# Fitting a nanobody to a surface of helices and loops

A protein surface that mixes oily side chains, charges and exposed backbone poses a problem of exchange: a binder gains by displacing water from nonpolar groups, but must compensate the polar groups it covers. Here that surface belonged to a mycothiol-dependent maleylpyruvate isomerase metal-binding domain-containing protein from Actinomycetota, and the binder was a nanobody of 114 residues.

Target sequence: MTGDGDLQWAVANEFSALADLLDGISDAEWDTPSLCEGWRIREVVAHVTMAARYPEDQFMARLRECAFDFTRLSNEIARSDAELATAELVANLRSDIMRRWTPPGGGYHGALNHVVIHGLDATVPLGVSGRVPEETMRVVLNDLTAGGGHSNFGIDIEGRGLRATDLEWSYGSGAELRGTGEDLALMICGRTLPAGRVEGEPL

Starting nanobody: QVQLQESGGGLVQAGGSLRLSCAASGSIFGFIVSGWYRQAPGKQREFVAISLRGDTEFAGSVKGRFTISRDNAKNTVYLQMNSLEPEDTAVYYCNVINMIGEYWGQGTQVTVSA

Backbone model:
């Protein structure tokens, strides 16, 4: 999966799969805490679909009003837009806008990483696993480890091996960490997982 | 390896120039806002310069002396600092924002001697 057409299909598939799953859960389940601290599943979905409601120019205007504090703006949008009806949030996940969306300058690799990781932030707390297709998970894991394993959260995997238990994928060498591809990706992105999900000497 | 790496700092005499670079690693999937901030010892971090899709803004204290630019092919942001003054002495931080997140560099020291 290396061409833009293949990646765009994977992005669209991830949004559709997430929409299908969340369409089937109760309003109370939408209030389940996510892997993003302080956000329920509804906030995560509001955040990941932000581009469906805020064209780039509108986002830029709001970012300027927020003195370019992305974290503050992101939280404000997530919290305000989490109050949308769940049917509307699901419709945003299914939108043509999100199917074709890329972060400015980030391409479909950026879009794919974004929807996969935030999708997991929502679905893991619901007890759902193994939903990300193997080839998509491999692309995300390769992207996350391409820069030597450093993430936005300063997670350092240098000198460690990583091995997926549910797909053919490994990275690095040294003392090995083993888990599902989904759990490894979440770990690299700094999420706190339930104990025992990843085996090996902790980072 | 950090996701944003500043370079180009150092010691320079008043009136001199420095060019700071901020290289974004491939794991940062593009950005729409880039900026520079600085922090002198004992002070709060303050705004220096920002670029939003080519539109630029500068702190009043640096306007006319500093320029900000970007090389999209290298995924790198630059701060050209001219006519440096001792008051410009600080750790300079690079910041980029995309619709996925916000990222900060570790900082580079600029020291301007009288």
């Amino acid at each position: 999966m290396t061409g833009d057409g293949d990646l765009q299909w994977a992005v669209a598939n991830e949004f559709s799969a997430l929409a299908d799953l969340l369409d089937g859960i109760s309003d109370a389940e939408w209030d389940t805490p996510s892997l993003c601290e302080g956000w329920r599943i509804r906030e995560v979905v509001a955040h990941v679909t932000m581009a469906a409601r805020y064209p780039e120019d509108q986002f830029m205007a709001r970012l300027r009003e927020c003195a370019f504090d992305f974290t503050r703006l992101s939280n404000e949008i997530a919290r305000s837009d989490a109050e949308l009806a769940t049917a509307e949030l699901v419709a945003n996940l299914r939108s043509d806008i999100m199917r074709r969306w890329t972060p400015p300058g980030g391409g479909y690799h950026g879009a794919l990483n974004h929807v996969v990781i935030h999708g997991l932030d929502a679905t893991v707390p619901l007890g759902v696993s193994g939903r990300v297709p193997e080839e998509t998970m491999r692309v995300v894991l390769n992207d996350l480890t391409a820069g030597g394993g450093h993430s936005n959260f300063g997670i350092d995997i240098e000198g460690r091996g990583l091995r997926a238990t549910d797909l053919e994928w490994s990275y690095g060498s040294g003392a090995e960490l083993r888990g599902t591809g989904e759990d490894l990706a979440l770990m690299i992105c700094g999420r706190t997982l339930p104990a025992g999900r990843v085996e090996g000497e902790p980072l | 390896q950090v996701q944003l790496q500043e370079s180009g700092g150092g010691l320079v005499q008043a009136g001199g120039s420095l060019r700071l670079s901020c290289a974004a690693s491939g794991s940062i999937f593009g950005f729409i806002v880039s900026g520079w901030y600085r922090q002198a010892p004992g002070k709060q971090r303050e705004f220096v310069a920002i670029s939003l899709r080519g539109d630029t803004e500068f702190a009043g204290s640096v306007k006319g002396r500093f320029t900000i630019s970007r090389d999209n092919a290298k995924n790198t942001v630059y701060l050209q600092m001219n006519s440096l003054e001792p008051e410009d002495t600080a750790v300079y931080y690079c910041n980029v924002i995309n619709m996925i997140g916000e990222y900060w560099g570790q900082g580079t020291q600029v020291t301007v001697s009288a």

All structures and binding effects were computed, not measured, and may be mistaken. Numbering is sequential along each chain rather than by an antibody scheme, and residues belong to the nanobody unless marked as the target's. Each candidate was made from, and compared with, the current lead, initially the starting nanobody.

## CDR3 and the target's aromatic loop

The first candidate carried I97S in CDR3, the third binding loop, where isoleucine had rested against target L63, F68 and F70. Computed binding went down, and I97 stayed. No reliable pose emerged, but a small, polar serine was probably a poor partner for these hydrophobic side chains.

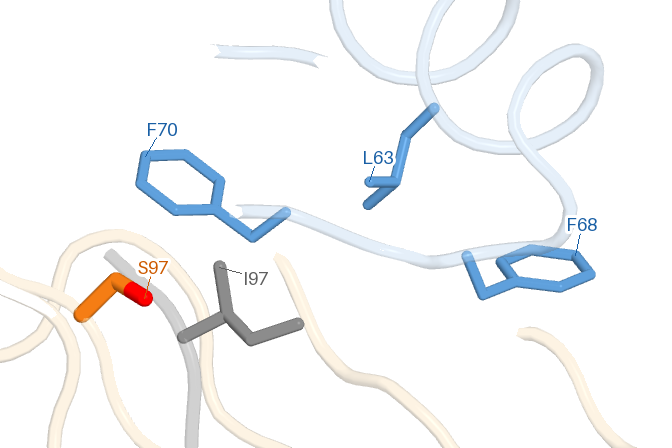
I97S beside target L63, F68 and F70, with the old side chain gray, the new one orange and target residues blue. Each close-up shows one of several predicted models, with close polar atoms joined by dashes; the text follows the consensus of the predictions, so the two can differ.

In E57D + N98M + G101P + E102N, the original E57 had formed a salt bridge with target R64. N98 and G101 had grazed target F70, while E102 lay against that ring, near target D69. The set was predicted to be severely damaging and was dropped. It could not be placed with confidence, and either a shortened salt-bridge partner or a reshaped CDR3 might have been responsible.

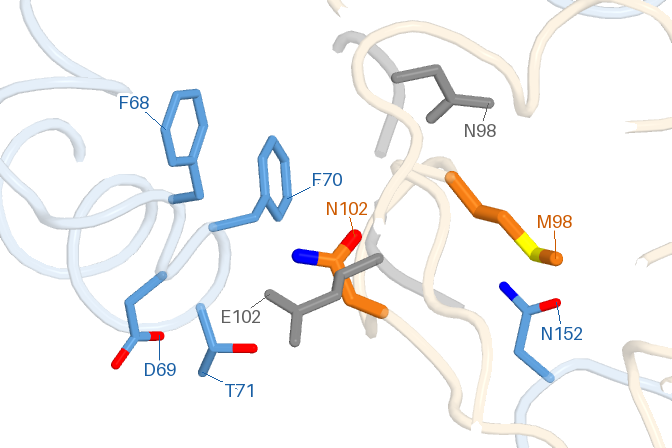
E102N and N98M overlaid on the earlier pose, with target F68, D69, F70, T71 and N152.

E102Q changed only the glutamate lying against target F70 and near the like charge of target D69. It was predicted to improve binding and gave a new lead. Glutamine kept the packing and hydrogen-bonded to the backbone of target F70, while Q1 gained a hydrogen bond to target N152. The amide probably relieved repulsion while supplying a donor that a carboxylate lacks.

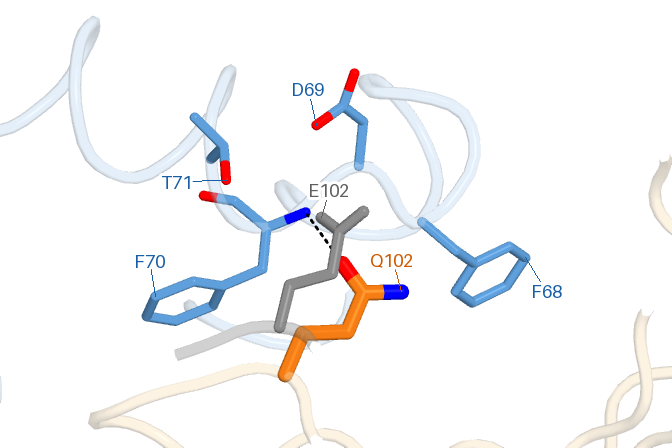
E102Q with target F68, D69, F70 and T71.

## CDR1 and CDR3 around the target's prolines

N98M replaced an asparagine that now lay against target P104 and hydrogen-bonded to its backbone. Computed binding fell sharply, so N98 remained. There was no dependable pose to inspect, but a longer side chain without an amide may have been hard to accommodate in this lead.

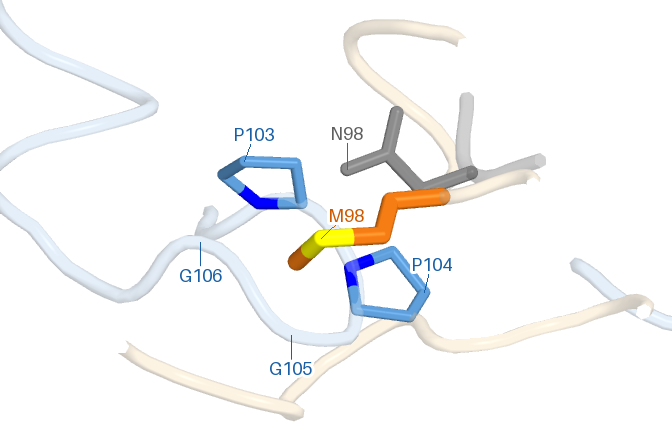
N98M overlaid on the earlier pose, with target P103 through G106.

I32D + I97Y + I100L altered three packing residues. I32 had touched target E56, F59, M60 and P104; I97, target L63, F68 and F70; and I100, target W101, P103 and H114. The combination was predicted to be very harmful and was discarded. The nanobody shifted, bringing D32 against target P103 and P104, Y97 to target F70 and S74, and L100 to target I117, H118 and F153. A charge in a largely oily patch, or extra bulk at 97, could have forced the move.

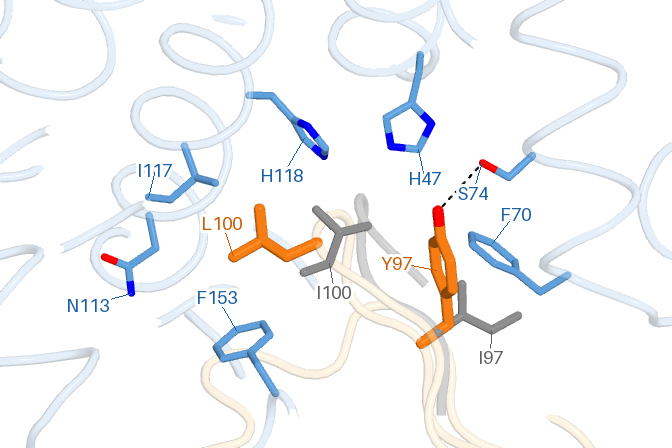
I100L and I97Y, with the old binder overlaid on the new pose, near target F70, S74, I117, H118 and F153.

I32L exchanged isomers at the CDR1 position facing target E56, F59, M60 and P104. Computed binding went up, and this candidate became the current lead. Leucine kept the same partners, while G30 gained a backbone hydrogen bond to target G105 and I100 reached target G110. Moving the side-chain branch outward may have let the loops settle more closely.

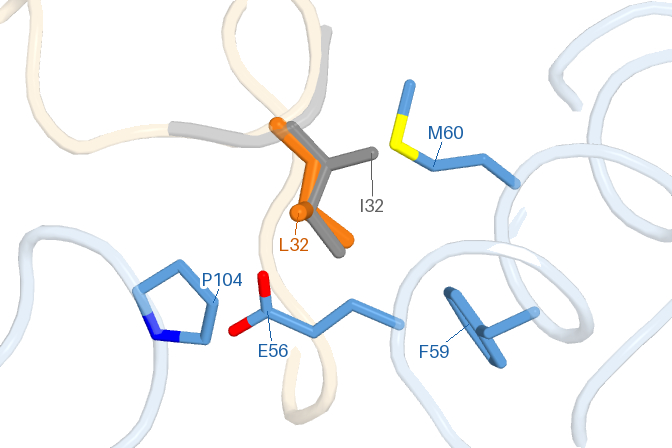
I32L among target E56, F59, M60 and P104.

Next came D55E + N98M + I100V. D55 had lacked a steady partner, N98 had bonded to target P104, and I100 had touched target W101, P103, G110 and H114. The changes were predicted to impair binding greatly and were not kept. The pose was uncertain, although the earlier single change made N98M the likeliest cause.

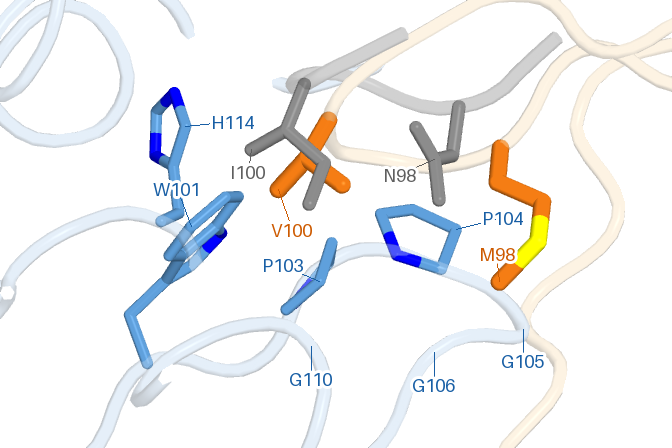
I100V and N98M overlaid on the earlier pose, with target W101, P103, P104, G110 and H114.

I97M substituted a flexible, unbranched chain for the isoleucine against target L63, F68 and F70. Computed binding dropped steeply, and the lead stood. No trustworthy pose was found. Since both serine and methionine fell short, the position seemed to need isoleucine's shape as well as its hydrophobicity.

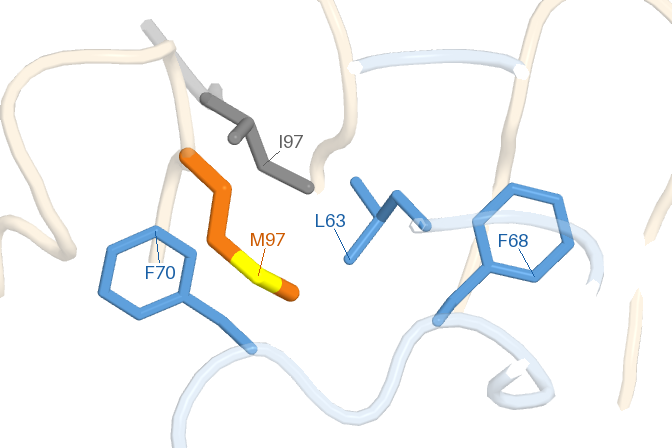
I97M beside target L63, F68 and F70.

L32N + V33P + I97L + N98S spanned both loops. L32 had occupied the patch around target F59, V33 and I97 had shared target F68, and N98 had bonded to target P104. Predicted to be highly damaging, the set was abandoned. Its placement was unresolved, leaving lost hydrophobic packing and a proline-constrained backbone among the possible causes.

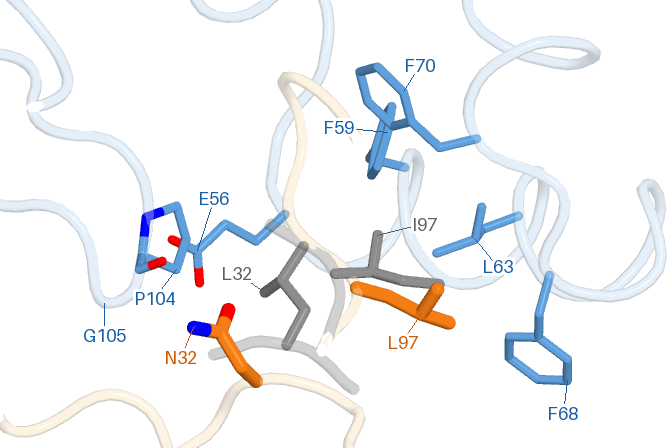
L32N and I97L overlaid on the earlier pose, with target E56, F59, L63, F68, F70 and P104.

## The CDR3 turn and its neighbors

G101E added a charged side chain where glycine had only brushed target F70. It was predicted to be tolerated, with binding about level, and was not adopted. Glutamate likewise made little contact. Elsewhere, Y37 and F47 took over target F68 from V33 and I97, Q3 bonded to target G147, and N98 lost its hydrogen bond to target P104. These gains and losses may have cancelled.

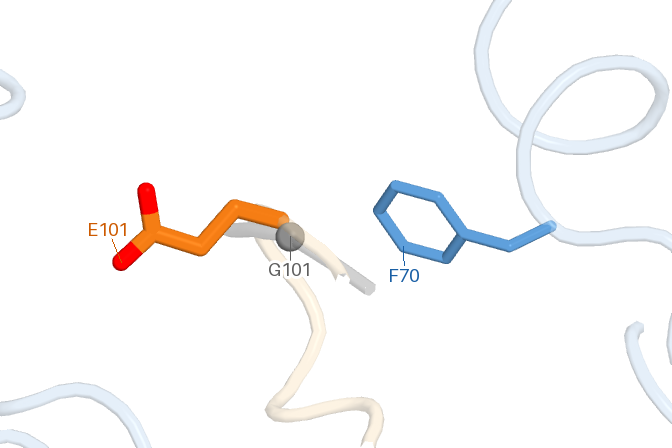
G101E near target F70.

N98M was then tried alone on the lead containing L32, again replacing the asparagine bonded to target P104. It was predicted to impair binding severely and was set aside. In a shifted pose, methionine merely skimmed target F70, M99 traded target P104 for P103, and F31 left target G105. Because G101E had shed the same hydrogen bond harmlessly, poor accommodation of methionine seemed a better explanation than the missing bond alone.

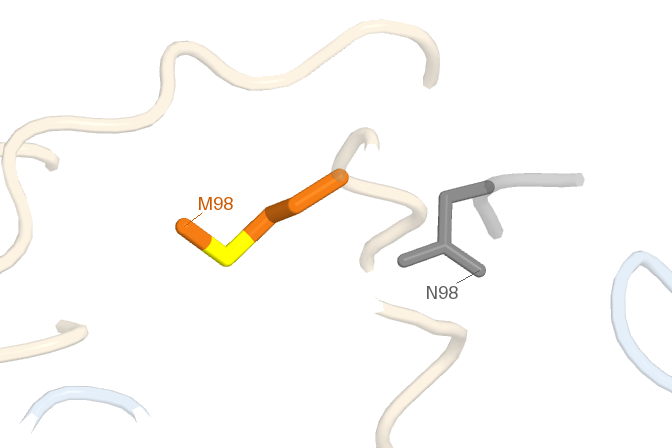
N98M, with the old binder overlaid on the new pose.

In N98R + G101P + Q102Y, the outgoing N98 had bonded to target P104, G101 had grazed target F70, and Q102 had bonded to the backbone of target F68 and F70. Computed binding went far down, leaving the lead unchanged. No clear pose resulted, but two bulky replacements and a rigid proline plausibly distorted the turn.

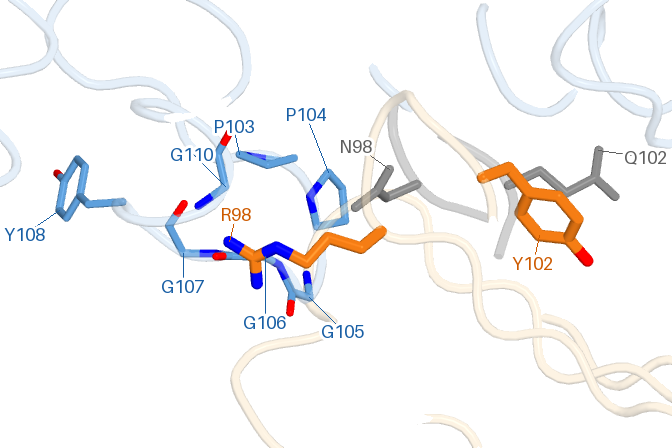
N98R and Q102Y overlaid on the earlier pose, with target P103 through Y108 and G110.

G30E + I100V + G101E followed. G30 had shared a backbone hydrogen bond with target G105, I100 had touched target W101, P103, G110 and H114, and G101 had brushed target F70. Together the changes were predicted to be advantageous, and all entered the lead. Both glutamates made only light contact, while valine retained target W101 and H114. Y37 bonded to the backbone of target F68 as V33 and I97 left that residue; V33 met target M60, F47 met target A67, and N98 lost its bond to target P104. The benefit may have come from this resettling, though no single change could be credited.

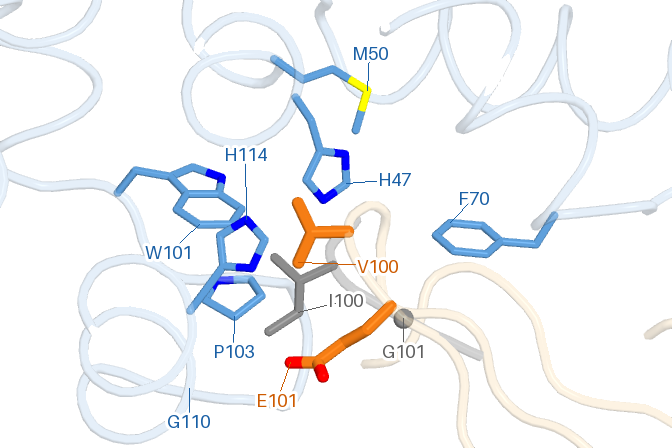
I100V and G101E with target H47, M50, F70, W101, P103, G110 and H114.

## The base of CDR1 and adjoining loops

S34V changed a serine with no steady target contact. It was predicted to be harmless but offered no clear gain, so the lead kept S34. Valine also stayed clear of the target, which probably explained the level result, although L52 lost contact with target F68.

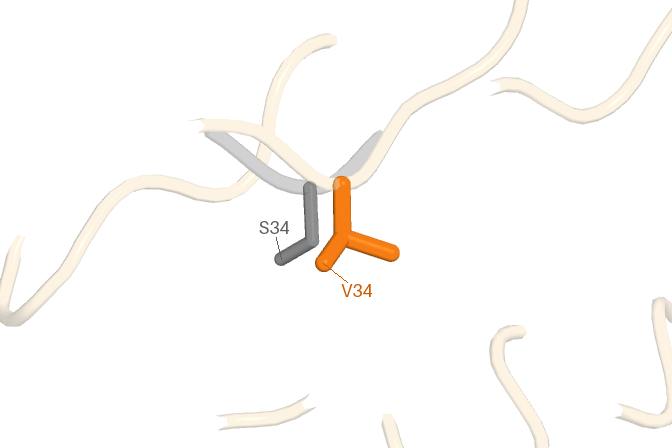
S34V, with no target residue close enough to draw.

V33G + S34V + D55E + N98M altered V33, which had touched target M60, two residues without steady partners, and N98, which now rested on target P103 without its former hydrogen bond. Computed binding went up, and all four changes were kept. M98 lay against target P103, E55 grazed target R64, and G33 and V34 had no steady partners. L52 moved from target F68 to L63, R53 reached target M60, and Q1 bonded to target H150, while F47 and Y103 lost contacts. The altered setting of position 98, or room freed by G33, may have accommodated methionine, but neither idea was tested separately.

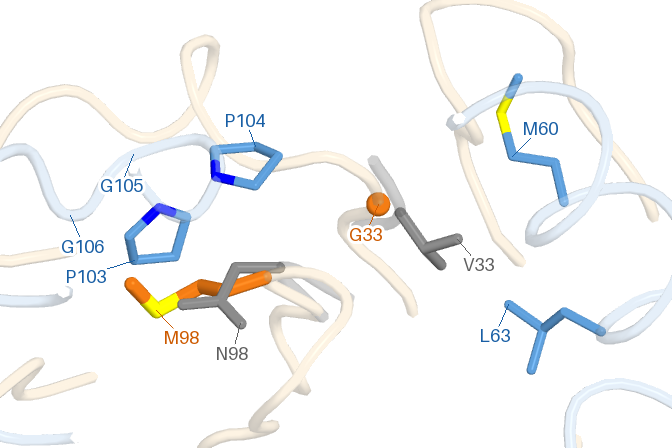
N98M and V33G with target M60, L63 and P103 through G106.

## The whole interface

That candidate was the best overall, with predicted binding far above the start and a confidently modelled interface. It carried G30E + I32L + V33G + S34V + D55E + N98M + I100V + G101E + E102Q.

Final nanobody: QVQLQESGGGLVQAGGSLRLSCAASGSIFEFLGVGWYRQAPGKQREFVAISLRGETEFAGSVKGRFTISRDNAKNTVYLQMNSLEPEDTAVYYCNVIMMVEQYWGQGTQVTVSA

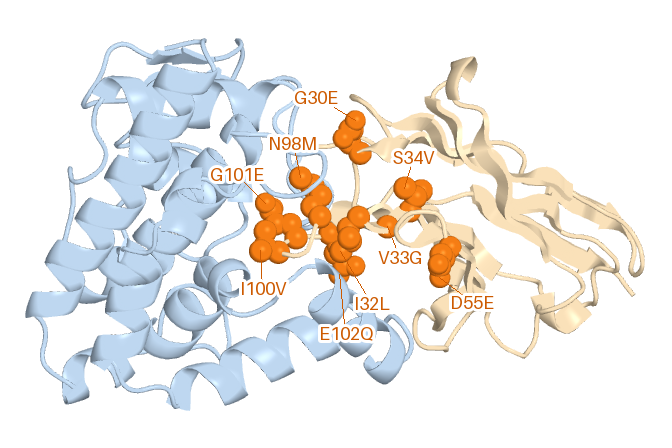
The final complex, with the target pale blue, the binder pale orange and side chains that differ from the start as orange spheres.

The predictions favored a hydrophobic center of closely matched shapes: leucine at 32 against target F59, M60 and P104, and isoleucine at 97 against target F70. M99, never varied, lay among target M50, A51, Y54, F59 and W101, while the compact V100 touched target M50, W101 and H114. Around this center, they favored a neutral amide over an acid at 102, near target D69. The final model also held salt bridges from R53 to target E56 and from E57 to target R64, and gathered Y37, F47 and I50 around target F68, although none of these was tested alone.

The predictions disfavored serine or methionine at 97 and, less certainly, the polar residues at 32 and prolines at 33 or 101 that appeared only in combinations. Position 98 depended on context: methionine was strongly disfavored as a lone replacement for the hydrogen-bonded asparagine, and was accommodated only once its surroundings had also changed.